# Antibody Fv variants against the B30.2/SPRY domain of stonustoxin subunit beta

Target, from *Synanceia horrida*: YMPGVESIKDRRELQWYDCELTLDPETAHQVLTLSEGNKKAVSGNTKSPTDHLEKFSHFQQVMCTKGLSGRHYWELEWSGYVGAGVTYKGIGRKTSTSDSSLGKNEKSWLFEYSTKSGYQQIHNSKKTRVTVSSTGFKLLGVYLDWPAGTLSFYMVNKAWVTHLHTFHTKFNEAVYPAFLIGDAQQKVNGQIKLL

Starting Fv: VH: EVKLVESGGGLVQPGGSLRLACATSGFTIGSYLMSWVRQPPGKALEWLGFIRTESNDDTTEYSASVKGRFTISRDNSQSSLYLQMNTLRAEDSATYYCARGPRRHGPAFAYWGQGTLVTVSA VL: DIVMTQSPSSLAVSAGEKVTMNCKSSQSLQLEHIPLNLLAWYQQKPGQSPKLLIYWASKRDSGVPDRFTGSGSGTDFALTISSVQAEDLAVYYCKQDYSGATFGGGTKLEIK

Here is the predicted structure of the unmutated complex.
């Protein structure tokens, strides 16, 4: 546990831990289109023709290529229905059960937005509403402190960050940044772009 | 080799406009914070403003002395930084430098051009 | 706005002497959660562009001689030259990077 993550307001303090991430196309659900050097993902109707052992086949999700175990910070632009968080590599890929859904198992932690439910944080199927009082929220910051067992989320506005939520846990494995993008059952789309 | 070369300085009347350019080479200009700094003859250095990296959406910040009159822009395809100066005053007479700032948490203004002289005189 | 005050405004010393010049900011330049001070020192020799000497209050830039040492934290900072050489004739500026940027007024170093 590192005190002070809730009090960080200066974006530069988080950017000190910047890491460069790319999305792993081998994990991307078939309706996700990756572009811009695997930094952008958009949900849509176009299906990838190739199934792969590592692809999420039911939930519209994708993982990054790097497993992390240290202090790391990343930012993403987002719109529509999205979730951002981390997962162990061993999360389910092929089922329609909670085992394959980010935030709905012991292996994953998710910060999610939908127009229906607003902002929520999810771990092991426990959902808690997060209050966000800004109309200009388009840039999300995520700070991992793996040794301390924290994952923190921030609204980013120019030089400033506003703390939204921190998960407190004990990480047992390297974690992979991961994203939920759109939901075909709800007929909603989403997109993200890693910075 | 990192290189910055300013141009566009000269004599201008009060109330006039001038556009300075900073031609860069040896690095990808969009990956760095870029700044303009001036120095009136015999006076101290004065920071004017900067433009942030592409990953920070090229956002700008200006000193109070030039905000609203000066505009910083960047053209990544031409590897060039610009300073548009409007409503010029005698106190804007100075040597103008461009400088390369940090990518993230590297050195401050580590690379400077040689400067271009602007004289505002009636 | 952060005000940067340098002292003295000028000084003259003999080659080989030790000098210390000071820079004071109107507010702390230290980041709250990272123990860094966003303060840099620049050297400007006559007729030349400024040259970065020290950043983060105490880190020498590449190629800067060991005789230059930056110190201080918070609001009070110093540049020390342990054995001044003739080539050190310059004006020295501190600069804050905490909010925008601000240069101090400079300290002119002359060699007797």
């Amino acid at each position: 546990y590192m005190p002070g993550v809730e009090s960080i307001k200066d974006r530069r303090e988080l950017q000190w831990y910047d890491c460069e991430l790319t999305l792993d196309p081998e994990t991307a659900h078939q309706v996700l289109t990756l572009s811009e050097g695997n930094k952008k993902a958009v949900s849509g109707n176009t299906k990838s023709p190739t199934d792969h052992l590592e692809k999420f086949s039911h939930f519209q999700q994708v993982m990054c290529t790097k497993g992390l175990s240290g202090r790391h910070y990343w930012e993403l632009e987002w719109s529509g229905y999205v979730g951002a968080g981390v997962t162990y590599k061993g999360i389910g890929r092929k089922t329609s059960t909670s085992d394959s859904s980010l935030g709905k198992n012991e292996k994953s932690w998710l910060f999610e937005y939908s127009t229906k439910s607003g902002y929520q944080q999810i771990h092991n199927s426990k959902k808690t509403r997060v209050t966000v009082s800004s109309t200009g929220f388009k840039l999300l910051g995520v700070y991992l402190d793996w040794p301390a067992g924290t994952l923190s989320f921030y609204m980013v506005n120019k030089a400033w960050v506003t703390h939204l939520h921190t998960f407190h846990t004990k990480f047992n494995e390297a974690v992979y940044p991961a994203f939920l993008i759109g939901d075909a059952q709800q007929k909603v789309n989403g997109q993200i772009k890693l910075l | 080799e990192v290189k910055l070369v300013e141009s566009g300085g000269g004599l201008v009347q009060p109330g006039g406009s001038l556009r300075l350019a900073c031609a860069t080479s040896g690095f990808t200009i969009g990956s760095y914070l870029m700044s303009w700094v001036r120095q009136p003859p015999g006076k101290a250095l004065e920071w004017l403003g900067f433009i942030r990296t592409e990953s920070n959406d090229d956002t700008t910040e200006y000193s109070a002395s030039v905000k609203g009159r000066f505009t910083i822009s960047r053209d990544n395809s031409q590897s060039s930084l610009y300073l548009q100066m409007n409503t010029l005053r005698a106190e804007d007479s100075a040597t103008y430098y461009c400088a390369r700032g940090p990518r993230r948490h590297g050195p401050a203004f580590a690379y400077w051009g040689q400067g271009t002289l602007v004289t505002v005189s009636a | 706005d952060i005000v940067m005050t340098q002292s003295p405004s000028s000084l003259a010393v003999s080659a080989g002497e030790k000098v210390t010049m000071n820079c004071k900011s109107s507010q702390s330049l230290q980041l709250e959660h990272i123990p860094l001070n966003l303060l840099a020192w620049y050297q400007q020799k006559p007729g030349q562009s400024p040259k970065l000497l020290i950043y983060w209050a105490s880190k020498r830039d590449s190629g800067v001689p060991d005789r230059f040492t930056g110190s201080g934290s918070g609001t009070d900072f110093a540049l020390t030259i342990s054995s001044v050489q003739a080539e050190d004739l310059a004006v020295y500026y501190c600069k804050q990077d905490y909010s925008g940027a601000t240069f101090g007024g400079g300290t002119k170093l002359e060699i007797k």

The site centred on a helical stretch from Arg11 to Tyr17. VL CDR-L1 lay against Ile8, Glu13, Trp16 and Tyr17, CDR-L3 met the Arg12 backbone, and VH reached Arg11, Trp16 and Asp18. Numbering is sequential along each chain; binder residues are marked VH or VL, and unmarked residues are the target's.

All structures and binding effects here were computed, not observed. Each variant was compared with the parent sequence, the best design at that point.

## CDR-H2, CDR-H3 and CDR-L1

The first variant paired VH Asn56Gln, at a residue hydrogen-bonded to Arg11, with VH Arg103Ser, which had no steady contact. The pair was predicted to help binding and was carried forward. VH Gln56 only brushed Arg11 and Lys158, VH Ser103 made no steady contact, and VH His105 left Trp16, so the contacts did not explain the gain.

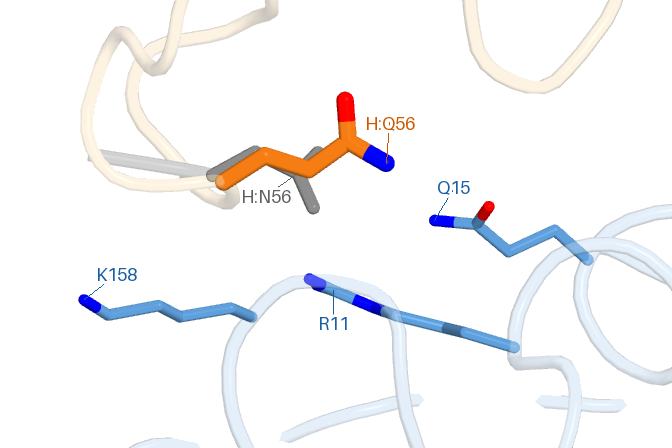
VH Asn56Gln near Arg11, Gln15 and Lys158, with the old side chain gray, the new one orange and target residues blue. Throughout, dashed lines are the polar contacts of just the one model drawn; the text follows the consensus of the predictions, so the two can differ.

VL Leu31Tyr, Glu32Met and Ile34Val changed three residues touching Glu13, the last also resting on Trp16 and Tyr17. Against the parent sequence, the prediction was far worse. No reliable pose emerged, perhaps because the combined swaps disturbed the loop's fit along the helix.

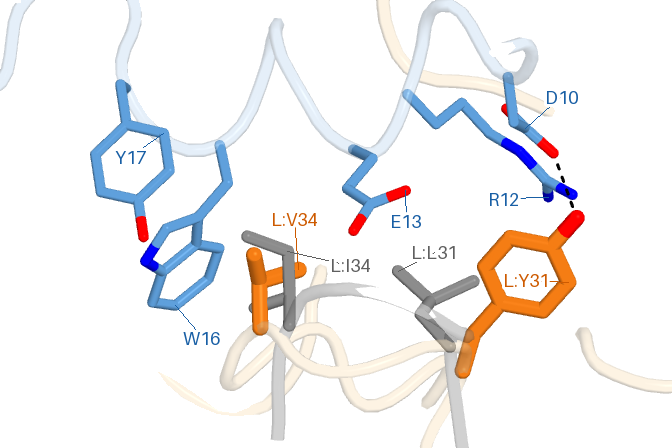
VL Ile34Val and Leu31Tyr near Glu13, Trp16 and Tyr17.

VL His33Phe replaced a ring hydrogen-bonded to Ser7 and Glu13, while VL Ile34Phe enlarged the side chain against Glu13, Trp16 and Tyr17. This variant was probably a weaker binder. VL Phe34 gained Met2, Ile8 and Tyr143 but left Trp16. VL Phe33 packed well, yet lacked histidine's side-chain hydrogen bonds, a plausible cost.

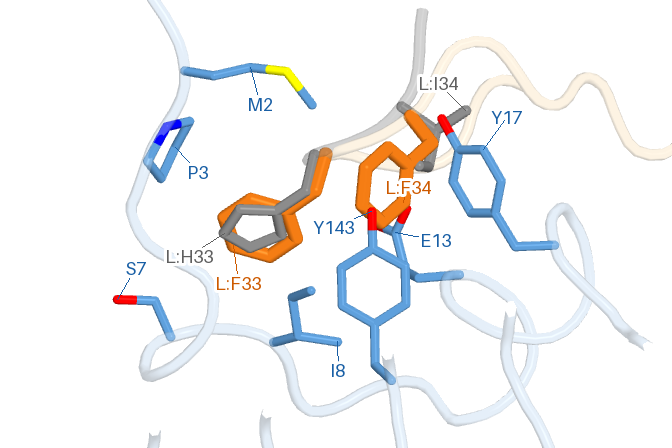
VL His33Phe and Ile34Phe near Ser7, Ile8, Glu13 and Tyr143.

VL His33Asp altered the same hydrogen-bonding residue, and VL Leu36Val shortened one lying on Trp16. Together they were predicted to hinder binding severely, and no dependable pose was found. Aspartate may have been repelled by Glu13, and valine may have fallen short of Trp16.

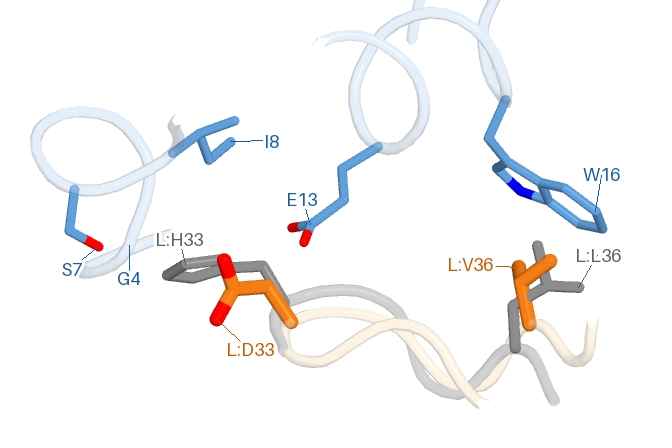
VL His33Asp and Leu36Val near Ser7, Glu13 and Trp16.

## Around Arg11 and Glu13

VH Ser55Asp changed a residue grazing Arg11 and Leu195, and VL Glu32Pro one whose backbone bonded to Glu13. The variant was computed to be better and became the parent sequence. VH Asp55 formed a salt bridge with Arg11, despite nearby Glu75, while VL Pro32 packed against Glu13. The new charge pair, a stiffer loop or one fewer acid beside Glu13 could each have contributed.

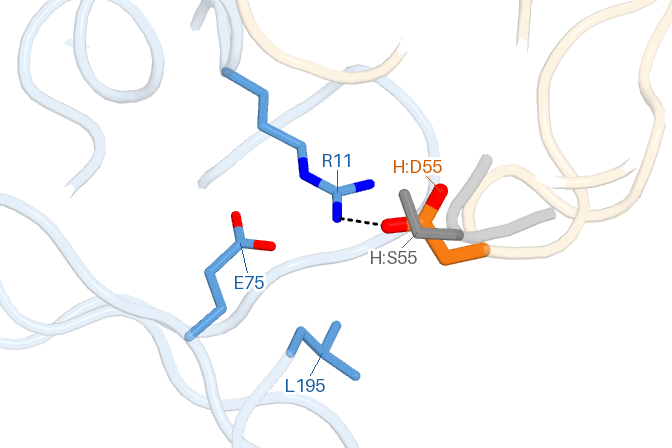
VH Ser55Asp near Arg11, Glu75 and Leu195.

VH Arg52Gly removed a side chain that skimmed Ala159; VL Asp61Glu lay outside the steady contacts. Carrying both, the Fv was probably a stronger binder, and both were kept. Neither new residue engaged the target. VH Asp55 no longer sat close to Glu75, which may have eased repulsion.

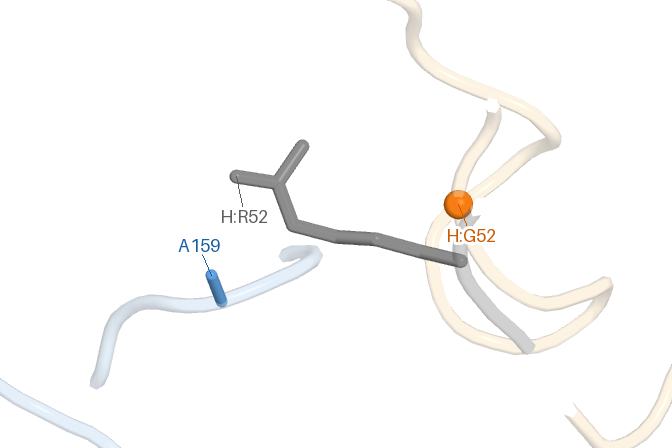
VH Arg52Gly near Ala159.

## CDR-L1 at Tyr17, with the VH loops

VH Gly52Arg and Gly106Ser, both at non-contacting positions, accompanied VL Ile34Phe, where isoleucine lay on Trp16 and Tyr17. The set was predicted to hinder binding. VL Phe34 touched Ile8, Glu13, Tyr17 and Tyr143 but not Trp16, and VH Asp57 gained a salt bridge with Lys158. More contact thus brought no predicted benefit.

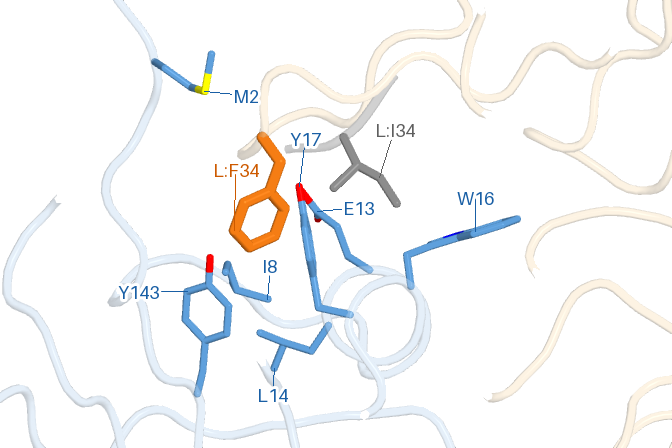
VL Ile34Phe near Ile8, Trp16, Tyr17 and Tyr143.

VH Gly106Ser and VL Ile34Phe were then tried with VH Gly52 retained. Relative to the parent sequence, the computed result was far worse. VL Phe34 made the same contacts, and VH His105 gained a hydrogen bond to Asp18. Restoring VH Arg52 therefore seemed not to have caused the preceding loss. CDR-H3 may have needed glycine's flexibility, though that swap was never isolated.

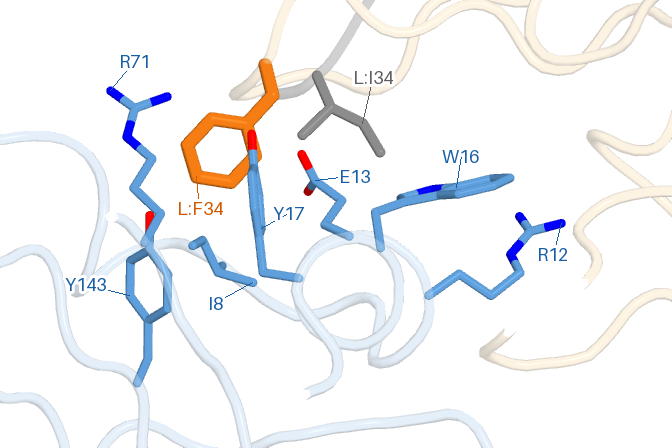
VL Ile34Phe near Ile8, Glu13, Tyr17 and Tyr143.

VH His105Arg, at a residue then resting on Trp16, was combined with VL Ile34Phe. This was probably a much weaker binder. VH Arg105 formed salt bridges with Asp18 and Glu20 but approached the like-charged Lys39. Both swapped positions lost Trp16, which may have outweighed the new charge pairs.

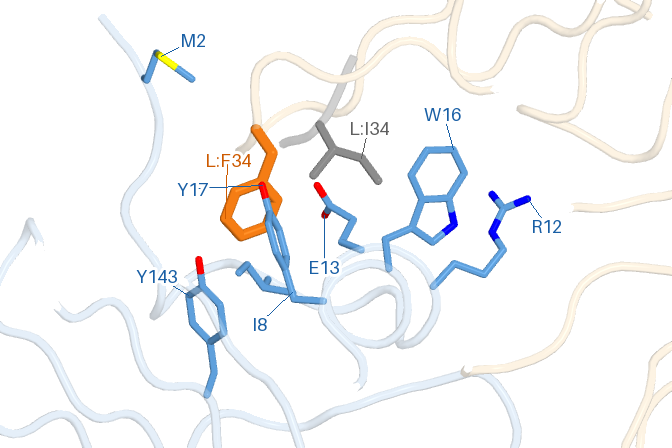
VL Ile34Phe near Ile8, Trp16, Tyr17 and Tyr143.

## Trp16 and Arg12

VL Leu36Phe changed a Trp16 contact, while VL Asp97Phe and Tyr98His changed residues hydrogen-bonded to the Arg12 backbone. The swaps were predicted to hinder binding greatly. All three contacts persisted, but VH Arg104 lost its salt bridges with Asp18 and Glu75, suggesting that added bulk had disturbed the neighbouring loop.

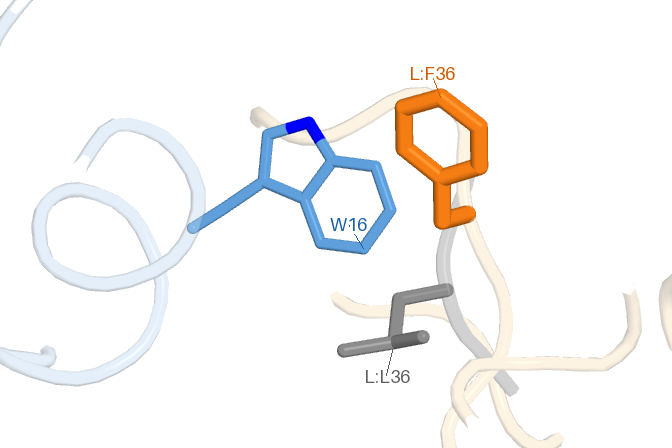
VL Leu36Phe beside Trp16.

## The Ile8 and Tyr143 patch, with CDR-H2

VH Gln56Asn shortened a residue lying against Lys158, VH Pro102Ile changed a non-contacting one, and VL Ile34Phe again replaced the isoleucine on Trp16 and Tyr17. The prediction was better than for the parent sequence, and all three were carried forward. The pose shifted: VL Phe34 reached Leu14 as well as Ile8, Glu13, Tyr17 and Tyr143, and VH Asn56 hydrogen-bonded to Arg11 and Gln15. VH Asp55 traded its Arg11 salt bridge for a backbone hydrogen bond, and framework VH Glu61 paired with Arg12. Phenylalanine's value apparently depended on the accompanying swaps and pose.

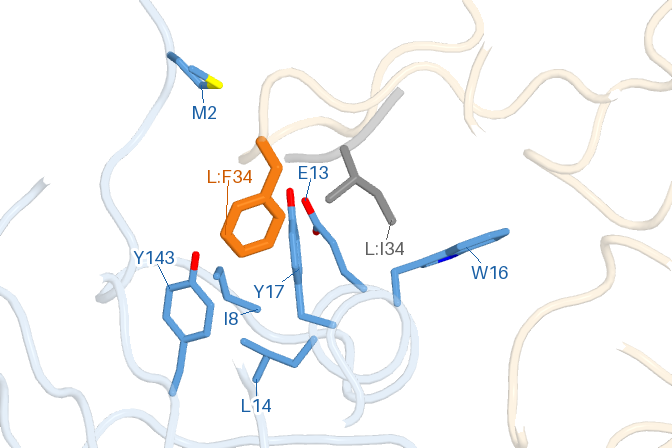
VL Ile34Phe near Ile8, Leu14, Tyr17 and Tyr143.

VL Gln30Arg altered a marginal Met2 contact, and VL Phe34Tyr added a hydroxyl to the ring in this patch. The result was probably a far weaker binder. VL Arg30 remained peripheral, while VL Tyr34 lost Leu14, perhaps because the hydroxyl kept the ring from settling among nonpolar side chains.

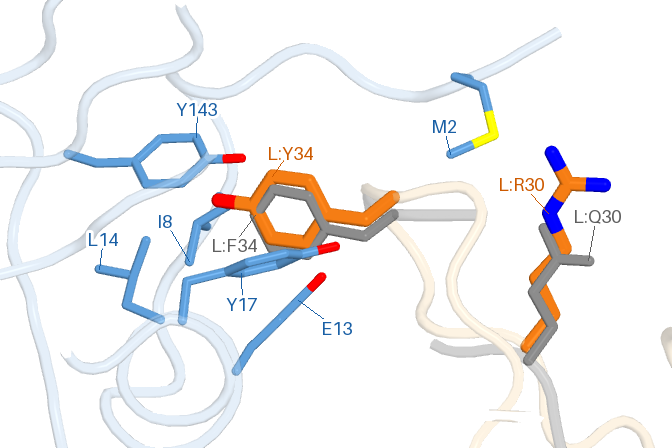
VL Phe34Tyr and Gln30Arg near Met2, Leu14 and Tyr143.

VH Asn56Gln lengthened the partner of Arg11 and Gln15, and VL Leu36Asp replaced a residue covering Trp16 and Tyr17. The pair was predicted to hinder binding. VH Gln56 kept only Gln15, while VL Asp36 hydrogen-bonded to Tyr17 but left Trp16. Uncovering the indole was a likely cost, since glutamine at VH 56 had earlier been tolerated.

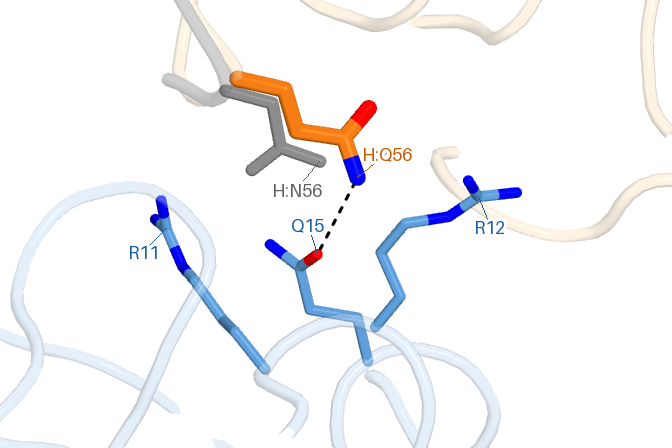
VH Asn56Gln near Arg11, Arg12 and Gln15.

VH Asp57Leu changed a residue at the edge of Lys158, and VL Phe34Lys replaced the ring against Ile8, Leu14 and Tyr143. The computed outcome was far worse than the parent sequence, with no trustworthy pose. A charge in this largely nonpolar patch was a plausible cause, although losing the acid near Lys158 may also have mattered.

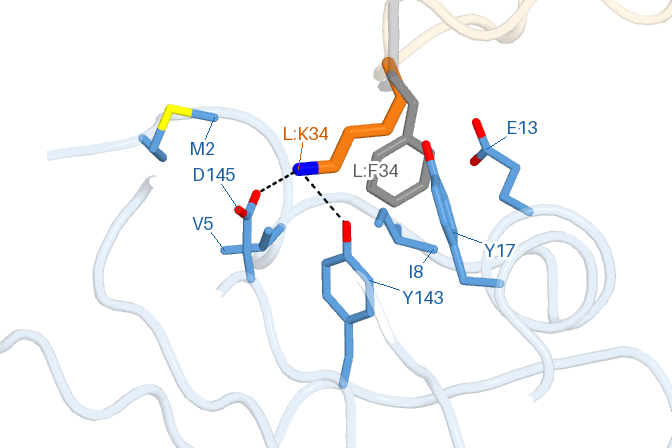
VL Phe34Lys near Ile8, Glu13, Tyr17 and Tyr143.

VH Asp55Ser changed a contact with Arg11 and Leu195, VL Pro32Lys one with Glu13, and VL Phe34Ile the ring in the patch. This Fv was probably a weaker binder. VH Ser55 kept the Arg11 backbone bond but lost Leu195, VL Lys32 hardly met Glu13, and VL Ile34 missed Leu14 and Tyr143. VL His33 also lost its hydrogen bond to Ser7. Looser packing may have explained the decline.

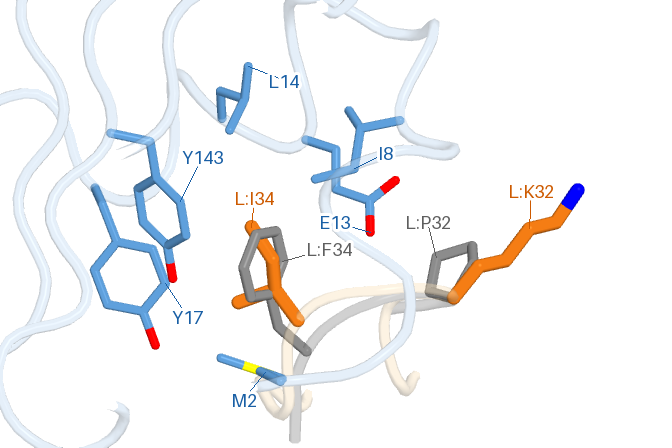
VL Phe34Ile and Pro32Lys near Glu13, Leu14 and Tyr143.

## What the target favored

The best design overall: VH: EVKLVESGGGLVQPGGSLRLACATSGFTIGSYLMSWVRQPPGKALEWLGFIGTEDNDDTTEYSASVKGRFTISRDNSQSSLYLQMNTLRAEDSATYYCARGISRHGPAFAYWGQGTLVTVSA VL: DIVMTQSPSSLAVSAGEKVTMNCKSSQSLQLPHFPLNLLAWYQQKPGQSPKLLIYWASKRESGVPDRFTGSGSGTDFALTISSVQAEDLAVYYCKQDYSGATFGGGTKLEIK

It carried VH Arg52Gly, Ser55Asp, Pro102Ile and Arg103Ser with VL Glu32Pro, Ile34Phe and Asp61Glu. Its modelled interface was confident, and its predicted binding was far better than the starting Fv's.

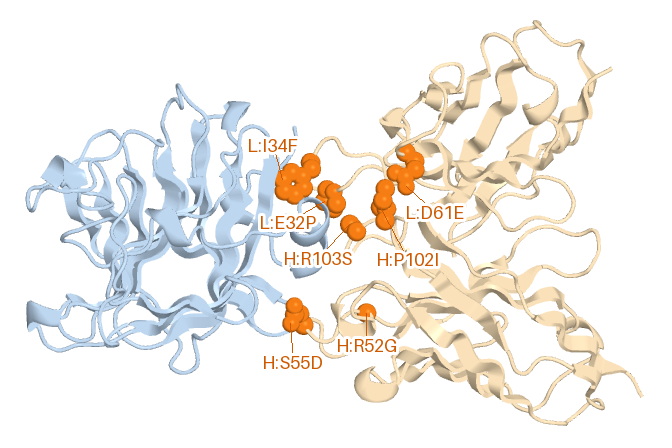
The final complex, with the target pale blue, the binder pale orange and side chains differing from the start as orange spheres.

Because swaps came in groups, individual preferences remained inferences. The predictions favored a snug CDR-L1: leucine and proline at VL 31 and 32 against Glu13, histidine at VL 33 bonding to Ser7 and Glu13, and leucine at VL 36 over Trp16 and Tyr17. Phenylalanine at VL 34 was favored only in the pose where it also reached Leu14.

On the polar side, they favored VH Asp55 and an amide at VH 56 near Arg11, VH Glu61 opposite Arg12, and VH Arg104 paired with Asp18. They disfavored variants that placed a hydroxyl or charge at VL 34, replaced VL His33, VH His105 or VH Gly106, added bulk in CDR-L3, or traded coverage of Trp16 for polar contacts.